Client: The target is a hydrolase from Pseudomonadota.

Target sequence: MIIFLDYDGVLHPDAVYLEKGRPVLRAEGELFMWAPVLVDLLVDYPNVQIVLSTSWARVLRFSRAKAWLPDQLAAKVIGSTWHSRMSLPTEMNPGGRVTWWDDATRYQQIRRYVVRAGLQNWLALDDQPTGWEDSDRPNLIQTDSRTGLSDLKVQTLLARELARRSG

Starting nanobody, numbered sequentially along the chain: ELQLVESGGGLVQAGGSLTVSCAASGRSISDYPLGWSRQAPGKERELVAVIGRSGFTDYADTVKGRFTISRDNAKNTLYLQMNSLKPEDTAMYYCAATRYALGPPAYWGQGTQVTVSG

Structure prediction before any mutation:
């Protein structure tokens, strides 16, 4: 089973900005303060794998984005919805090319991965419901951008879906 | 296709207040992180204020406590309320949107001039 994992609005509030190339949380608390919640929820599901569905992979590249996770989650990461072959330099964007990924919704990024990988059993942890097709909406564990995984209703829903989808 | 047009700039006395607006078209602003930047004559463009899709805000130290960024998704408009204006706030003010969180500004308006006298 695959979990598509967003960072902002899931593992900490959606209030992250770059200062001199470094992510900084502009809300009370610390970056990744809710990551231990996910670690605990996955303790009974050692075969769950994670695909990063976060702009952190686009901005910092995959290995740096992954390294921000606690070891228990990082060990489960197998890829991301973004990869370096999506970018080519241009005159108008010398830091990188505007790619299909850059103009896609979060759902479109996830769906492309699902289709290309032939996934049958997957969930997304994300605060962005925009554009989700009704047929895939049951796969979305939607968070509130301010409370993320600290929300007990979200934790209960995720625990239920993990149990139901495990064989 | 997101297009941004600033308005509301003008001449104001030091200590005064002014609101500048950024009207968006072509796309809903609800999907974009937004911000205001400014450029004074002979200086580099600097970030003034940002507002995320969720409503979290941040400000440059030079304007914190005096400026307020806000968004009205129903009117597709971004605002910057500027209070206690100083001559140092004189600049061309630009609104911007990014394609994704932590990304560079991708869409810019043409700017609106704010001049603070006194």
């Amino acid at each position: 089973m695959i979990i598509f994992l967003d960072y902002d609005g899931v593992l900490h509030p959606d209030a992250v900005y770059l200062e001199k190339g470094r992510p900084v949380l502009r809300a009370e608390g610390e970056l990744f303060m809710w990551a231990p919640v996910l670690v605990d929820l996955l303790v009974d599901y050692p075969n769950v794998q994670i695909v990063l569905s976060t702009s952190w992979a686009r901005v910092l590249r995959f290995s740096r984005a992954k390294a921000w996770l606690p070891d228990q989650l990082a060990a489960k990461v197998i890829g991301s919805t973004w990869h370096s072959r999506m970018s080519l330099p241009t005159e108008m964007n010398p830091g990188g090319r505007v790619t299909w990924w850059d103009d896609a919704t979060r759902y479109q990024q996830i769906r492309r991965y699902v289709v290309r990988a032939g996934l049958q059993n997957w969930l997304a942890l994300d605060d962005q419901p925009t554009g989700w097709e009704d047929s895939d909406r049951p796969n979305l564990i939607q968070t509130d951008s301010r409370t993320g995984l600290s929300d007990l209703k979200v934790q209960t829903l995720l625990a239920r879906e993990l149990a139901r989808r495990s064989g | 296709e997101l297009q941004l047009v600033e308005s509301g700039g003008g001449l104001v006395q030091a200590g005064g207040s002014l609101t500048v607006s950024c009207a968006a078209s072509g796309r809903s602003i609800s999907d974009y992180p937004l911000g205001w930047s400014r450029q004074a004559p002979g200086k580099e463009r600097e970030l003034v204020a940002v507002i995320g899709r969720s409503g979290f805000t941040d400000y440059a130290d030079t304007v914190k406590g005096r400026f307020t960024i806000s968004r009205d998704n129903a009117k597709n408009t971004l605002y910057l309320q500027m209070n206690s204006l100083k001559p140092e706030d004189t600049a061309m003010y630009y609104c911007a949107a990014t394609r994704y969180a932590l990304g560079p500004p991708a869409y810019w308006g043409q700017g609106t001039q704010v001049t603070v006298s006194g």

Consultant: Every binding outcome here, like every structure, is a computed prediction rather than a measurement.

Client: Suppose the binder takes Ser54Arg + Gly55Ala in CDR2. Ser54 hydrogen-bonds to target Asp14 and Arg146, and Gly55 just grazes that arginine. What happens to binding?

Consultant: Predicted binding falls sharply, so the starting design remains the incumbent, the best so far. The variant has no reliable pose. This turn may lack room for larger side chains, but I can't separate the two edits.

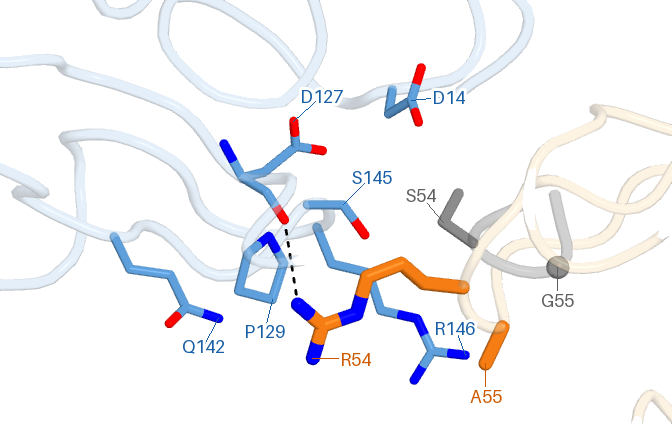
Ser54Arg + Gly55Ala, with old side chains in gray, new ones in orange, and target residues including Asp14, Ser145 and Arg146 in blue. In every panel, a dashed line is a polar contact in that particular model; the text goes by what most predictions agree on, which may be fewer bonds.

Client: In CDR3, Tyr100 rests against target Ser55, Arg58, Val59, Trp101 and Asp102. Following Tyr100Glu, how does the binder compare with the incumbent?

Consultant: It is predicted to bind far worse, and it can't be placed with confidence. Glutamate removes a broad ring and could bring negative charge near target Asp102, either of which might hurt.

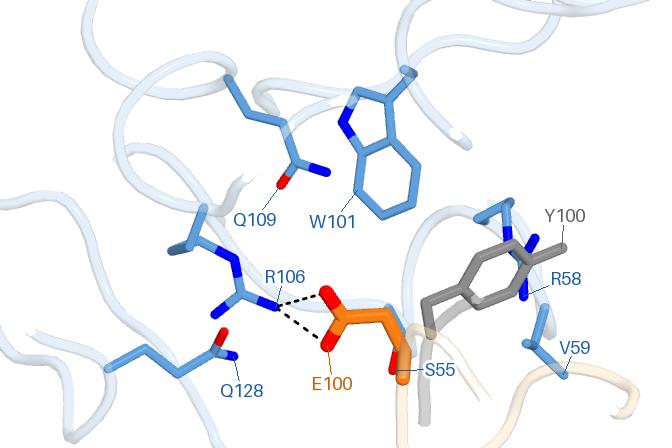
Tyr100Glu, with target residues including Ser55, Arg58, Val59 and Trp101.

Client: Tyr100Phe + Ala101Ser changes that same tyrosine and its neighbor, whose backbone hydrogen-bonds to target Ser55. Good idea or bad?

Consultant: Neither, really. Predicted binding holds steady, and the incumbent stays. Phe100 keeps the ring's contacts except target Val59, Ser101 keeps the backbone bond, and binder Phe56 loses touch with target Asp14. This suggests the ring at 100 matters more than its hydroxyl in this pose.

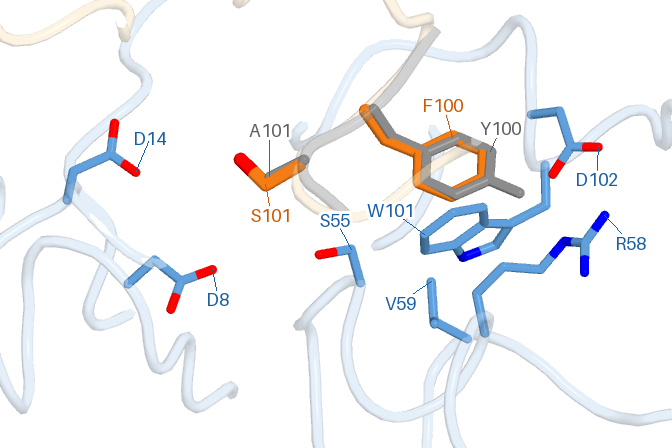
Tyr100Phe + Ala101Ser, with target residues including Ser55, Arg58, Trp101 and Asp102.

Client: Pro33 in CDR1 has no lasting target contact. Phe56 in CDR2 lies against target Pro13, Asp14, Ala15, Ala27 and Arg146, with a backbone hydrogen bond to Tyr17. Is Pro33Thr + Phe56Asp an upgrade?

Consultant: Yes, a predicted upgrade, and it becomes the incumbent. Thr33 still makes no steady contact, while Asp56 hydrogen-bonds to target Tyr17. The pose shifts: binder Arg27 gains a salt bridge to target Asp103, and binder Arg99 bonds to that aspartate's backbone and trades target Val98 for Thr105. Binder Ser54 loses its hydrogen bonds. The gains around Asp103 may outweigh the lost packing, though neither edit can take the credit alone.

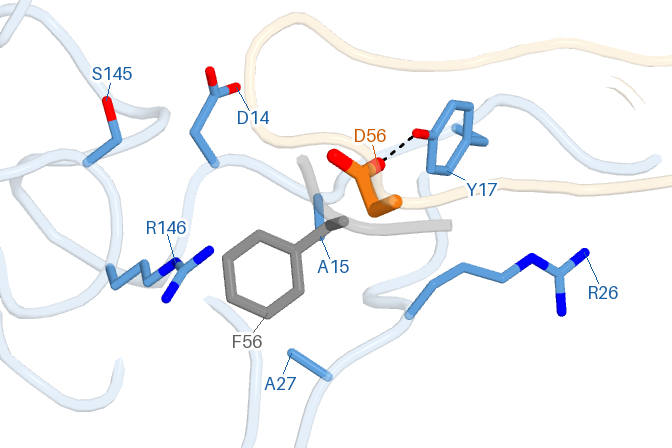
Phe56Asp, with target residues including Asp14, Ala15, Tyr17 and Arg146.

Client: Binder Asp56 now has just that bond to target Tyr17. Is Asp56Tyr harmful or helpful to the complex?

Consultant: Very helpful in the predictions, and it is carried forward alongside Thr33. Tyr56 covers target Pro13, Ala15, Ala27 and Arg146 and makes a backbone hydrogen bond to Tyr17. That target tyrosine also gains a backbone bond from binder Gly52 and contacts with binder Asp58 and Ala101. A ring probably fills this partly nonpolar patch better than a short, charged side chain.

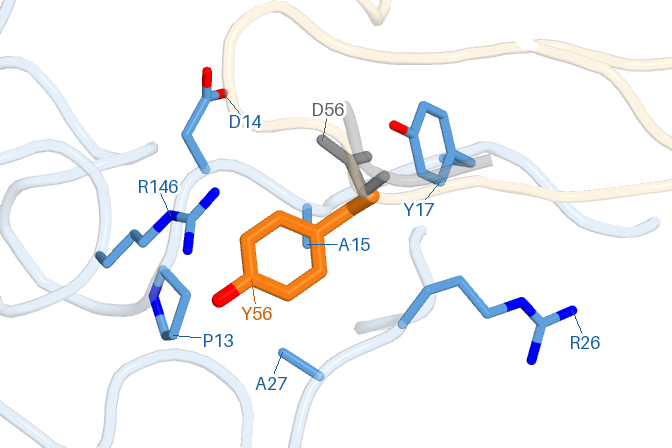
Asp56Tyr, with target residues including Pro13, Ala15, Tyr17, Ala27 and Arg146.

Client: In this incumbent, Ser54 has a backbone hydrogen bond to target Arg146. Where does Ser54Gly belong: stronger binder, weaker binder or no change?

Consultant: Weaker binder, as modelled, so serine stays. Gly54 keeps the backbone bond, but binder Arg99 loses its salt bridge to target Asp103. Glycine may loosen the turn, though the local contacts don't explain the drop.

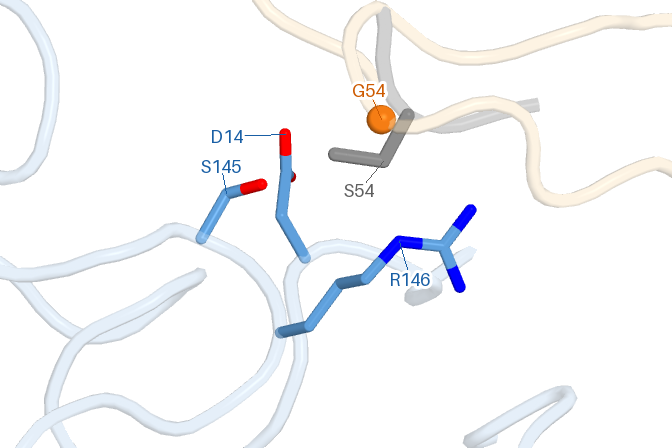
Ser54Gly, with target Asp14, Ser145 and Arg146.

Client: Asp58 in CDR2 touches target Tyr17 and forms a salt bridge with target Arg26. What happens to binding with Asp58Trp?

Consultant: It is expected to drop steeply. Trp58 touches both residues and hydrogen-bonds to target Glu19, but the salt bridge is gone. Binder Gly52 also loses its bond to target Tyr17, and binder Arg99 its bridge to target Asp103. The added surface apparently can't replace the charge pair, and the bulk may disturb the fit.

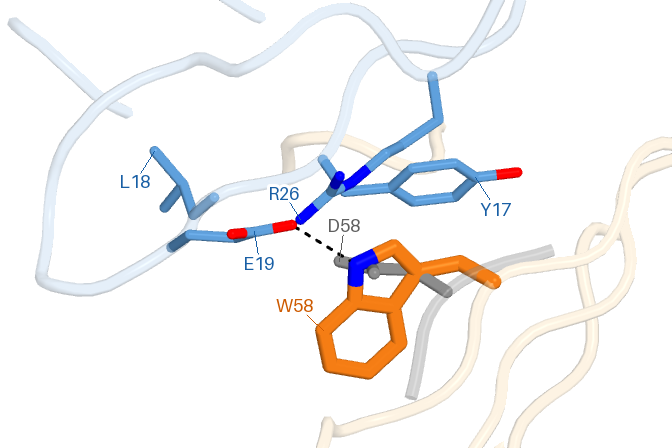
Asp58Trp, with target Tyr17, Leu18, Glu19 and Arg26.

Client: Tyr32 in CDR1 only brushes target Asp103, and Val50 in CDR2 sits against target Tyr17. After Tyr32Val + Val50Ile, how does the variant compare with the incumbent?

Consultant: Its computed binding is far worse, with no trustworthy pose to inspect. Isoleucine might crowd target Tyr17, or losing the binder's tyrosine might unsettle its loops. Either edit could be responsible.

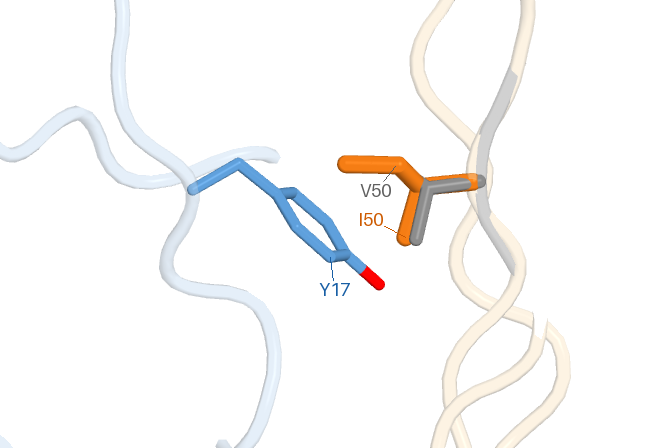
Val50Ile beside target Tyr17, with the variant laid onto the earlier design's pose.

Client: Back to binder Ser54 and its backbone bond to target Arg146. Is Ser54Trp a good idea or a bad one?

Consultant: A bad one: predicted affinity plunges, and no dependable pose emerges. Since glycine also does worse, I infer that this turn wants a small side chain, with tryptophan too bulky and glycine too flexible.

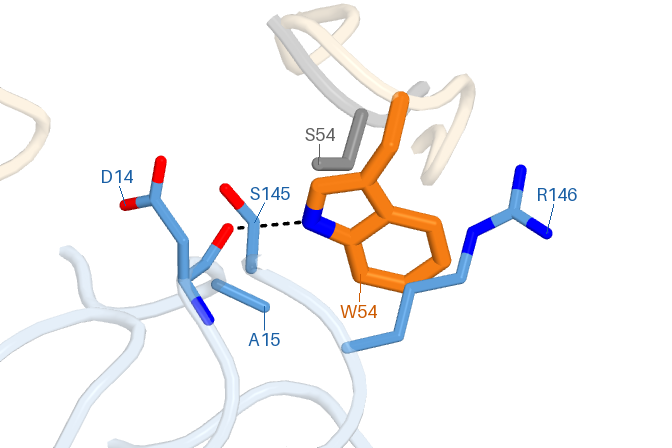
Ser54Trp, with target Asp14, Ala15, Ser145 and Arg146.

Client: Gly103 in the binder's CDR3 makes only glancing contact with target Ser55 and Val59. Is Gly103Ile an upgrade?

Consultant: Yes, the predictions make it an upgrade and the new incumbent. Ile103 nestles against target Ser55, Arg58, Trp101 and Asp102, while binder Pro104 gives up target Arg58, Val98 and Asp102. Binder Tyr100 gains contact with target Asp102, and binder Ser54 a hydrogen bond to target Ser145. The branched, nonpolar side chain likely fills space beside the target's helices that glycine leaves open.

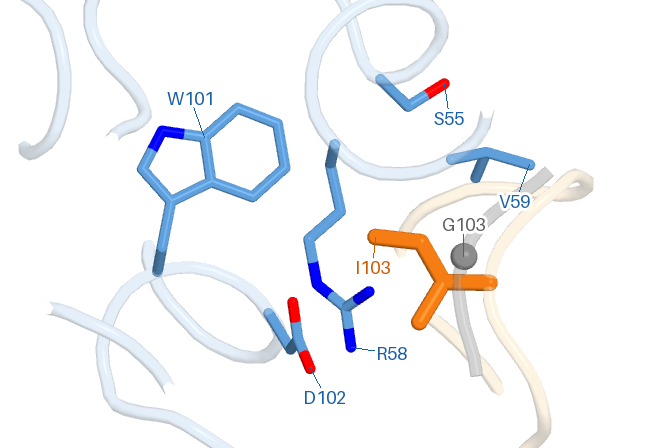
Gly103Ile, with target Ser55, Arg58, Val59, Trp101 and Asp102.

Client: Further along CDR3, Pro105 has no consistent contact with the target. Is Pro105Leu harmful or helpful?

Consultant: Neither; it is predicted to be roughly neutral and isn't kept. Leu105 finds no steady partner either. Binder Tyr107 and Ser54 gain contacts while binder Tyr100 and Ala106 lose some, and these changes may cancel out.

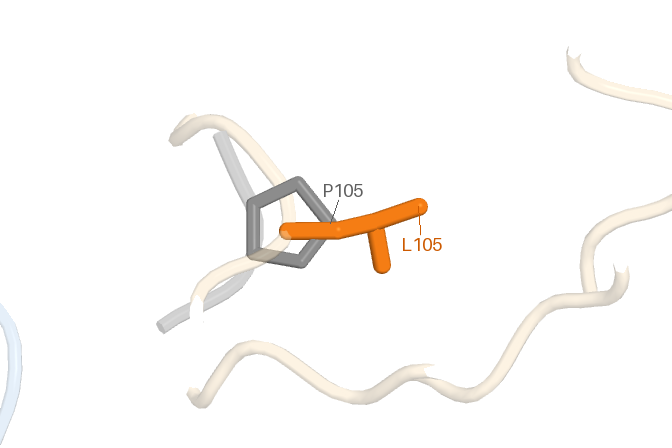
Pro105Leu, with no target residue close enough to be drawn.

Client: Leu102 in CDR3 sits among target Val16, Tyr17, Leu18, Trp56 and Val59. Would you sort Leu102Met as stronger, weaker or no change?

Consultant: No change in predicted binding, so leucine stays. Met102 reaches the same residues plus target Pro23. This hydrophobic pocket between a strand and a helix seems to accept either of these similarly sized nonpolar side chains.

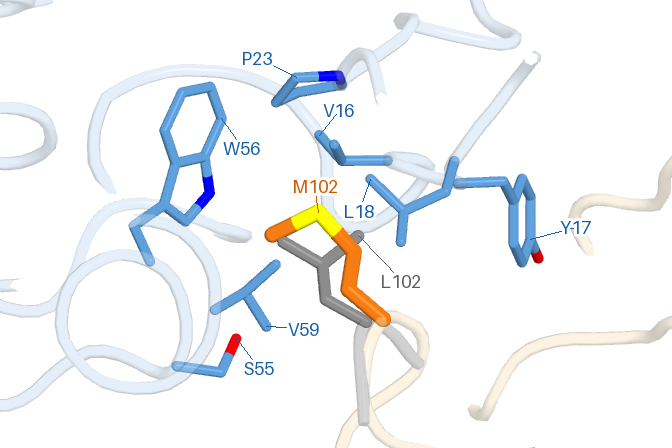
Leu102Met, with target residues including Val16, Tyr17, Leu18, Pro23, Trp56 and Val59.

Client: Binder Ser54 now hydrogen-bonds to target Ser145 and Arg146, and Ala106 in CDR3 touches target Val98. What happens to binding with Ser54Tyr + Ala106Trp?

Consultant: Modelled binding decreases greatly, and the variant's placement is too uncertain to read contacts from. A clash at 54 would fit the other bulky replacements there, but Trp106 could contribute too.

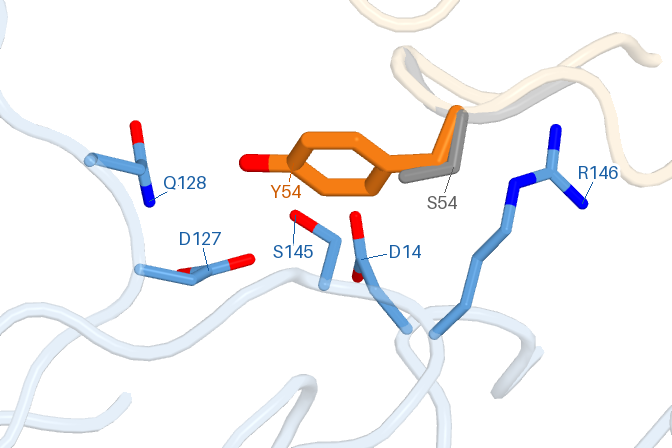
Ser54Tyr laid onto the earlier design's pose, with target residues including Asp14, Ser145 and Arg146.

Client: Arg99 in CDR3 holds target Asp103 through packing, a salt bridge and a hydrogen bond to its backbone. Following Arg99Tyr, how does the binder compare with the incumbent?

Consultant: It is expected to bind much worse. Tyr99 lies along target Asp103, Ala104 and Thr105 but makes neither polar interaction, and binder Tyr100 loses target Asp102. This acidic stretch probably needs a positive partner more than a ring.

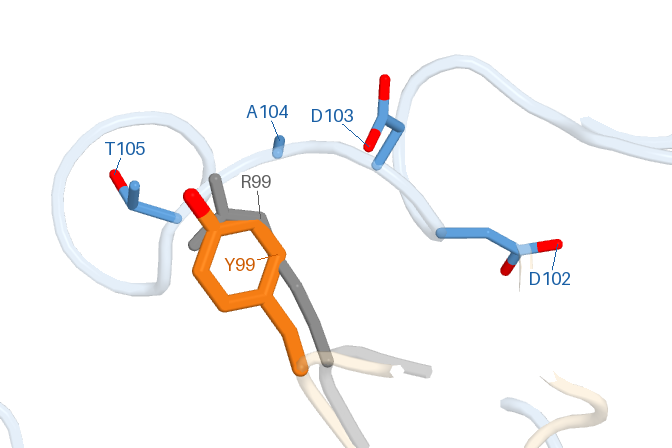
Arg99Tyr, with target Asp102, Asp103, Ala104 and Thr105.

Client: Binder Asp58 still touches target Tyr17 and pairs with target Arg26. Asp58Ile: good idea or bad?

Consultant: Bad idea; predicted binding drops. Ile58 stays against both residues but cannot form the salt bridge, and binder Ser54 loses its bond to target Ser145. With the packing preserved, the missing charge is the likely cause.

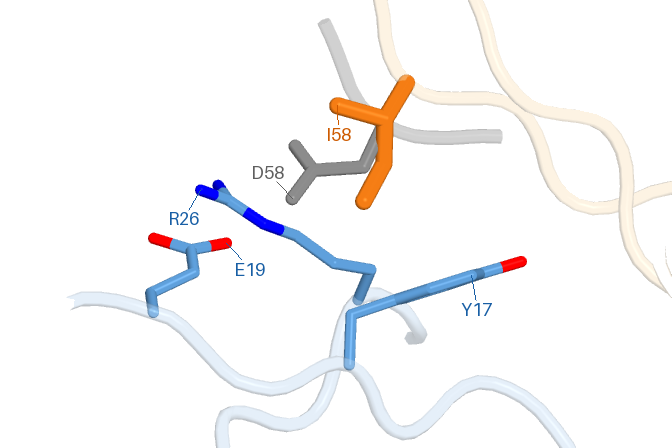
Asp58Ile, with target Tyr17, Glu19 and Arg26.

Client: Ala101 in CDR3 leans on target Tyr17. Is Ala101Glu an upgrade?

Consultant: No, a predicted downgrade. Glu101 loses that contact and puts its negative charge close to target Asp8 and Asp14, so repulsion is a plausible reason.

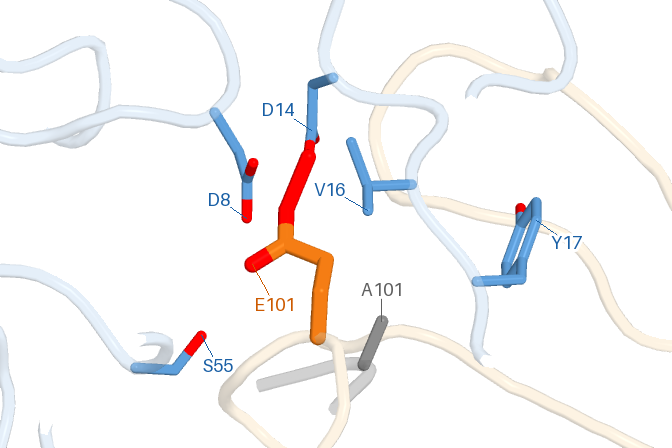
Ala101Glu, with target residues including Asp8, Asp14 and Tyr17.

Client: Asp58Gln puts a neutral amide where the binder's aspartate meets target Tyr17 and Arg26. Is that harmful or helpful?

Consultant: Harmful, by prediction, so the incumbent stands. Gln58 keeps target Tyr17 but loses Arg26 altogether. Polarity alone seems insufficient: tryptophan, isoleucine and glutamine all give up the salt bridge, and all fare worse.

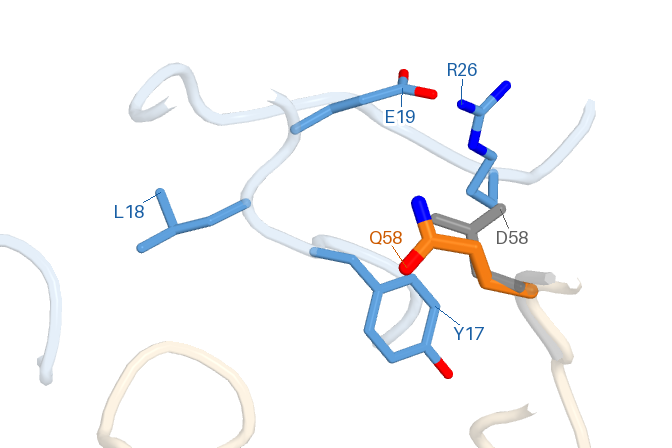
Asp58Gln, with target Tyr17, Leu18, Glu19 and Arg26.

Client: Which design comes out best overall?

Consultant: The one carrying Pro33Thr + Phe56Tyr + Gly103Ile. It is predicted to bind far better than the start, with a confidently modelled interface.

Its sequence is: ELQLVESGGGLVQAGGSLTVSCAASGRSISDYTLGWSRQAPGKERELVAVIGRSGYTDYADTVKGRFTISRDNAKNTLYLQMNSLKPEDTAMYYCAATRYALIPPAYWGQGTQVTVSG

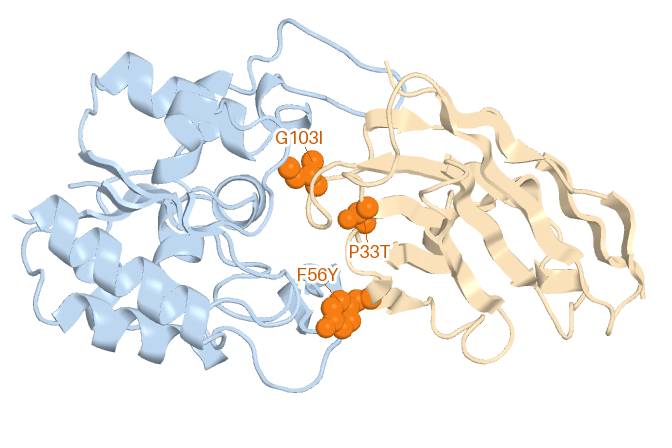
The whole final complex, with the target in pale blue, the binder in pale orange and the side chains that differ from the start as orange spheres.

Client: So what does this target want from a binder?

Consultant: The predictions favor nonpolar packing flanked by matched charges. In CDR3, that means leucine or methionine at 102 for the target's hydrophobic pocket, with an aromatic ring at 100 and isoleucine at 103 against target Ser55, Trp101 and Asp102. In the final design, binder Tyr100 also hydrogen-bonds to target Gln109 and the backbone of Ala104 and Arg106, so phenylalanine may no longer be an even swap.

In CDR2, they favor tyrosine over aspartate at 56, though tyrosine and phenylalanine are never compared in isolation, and a small serine at 54. Binder Val50, Gly52, Tyr56, Asp58, Ala101 and Leu102 all converge on target Tyr17, which looks like a central anchor.

For charge, they favor binder Asp58 facing target Arg26 and binder Arg99 facing target Asp103. Binder Arg27 also pairs with that aspartate, and binder Arg53 with target Asp14 and Asp127, though no edit tests those two arginines. The predictions argue against bulk or glycine at binder position 54, glutamate at 100 or 101, and giving up the salt bridges at 58 and 99.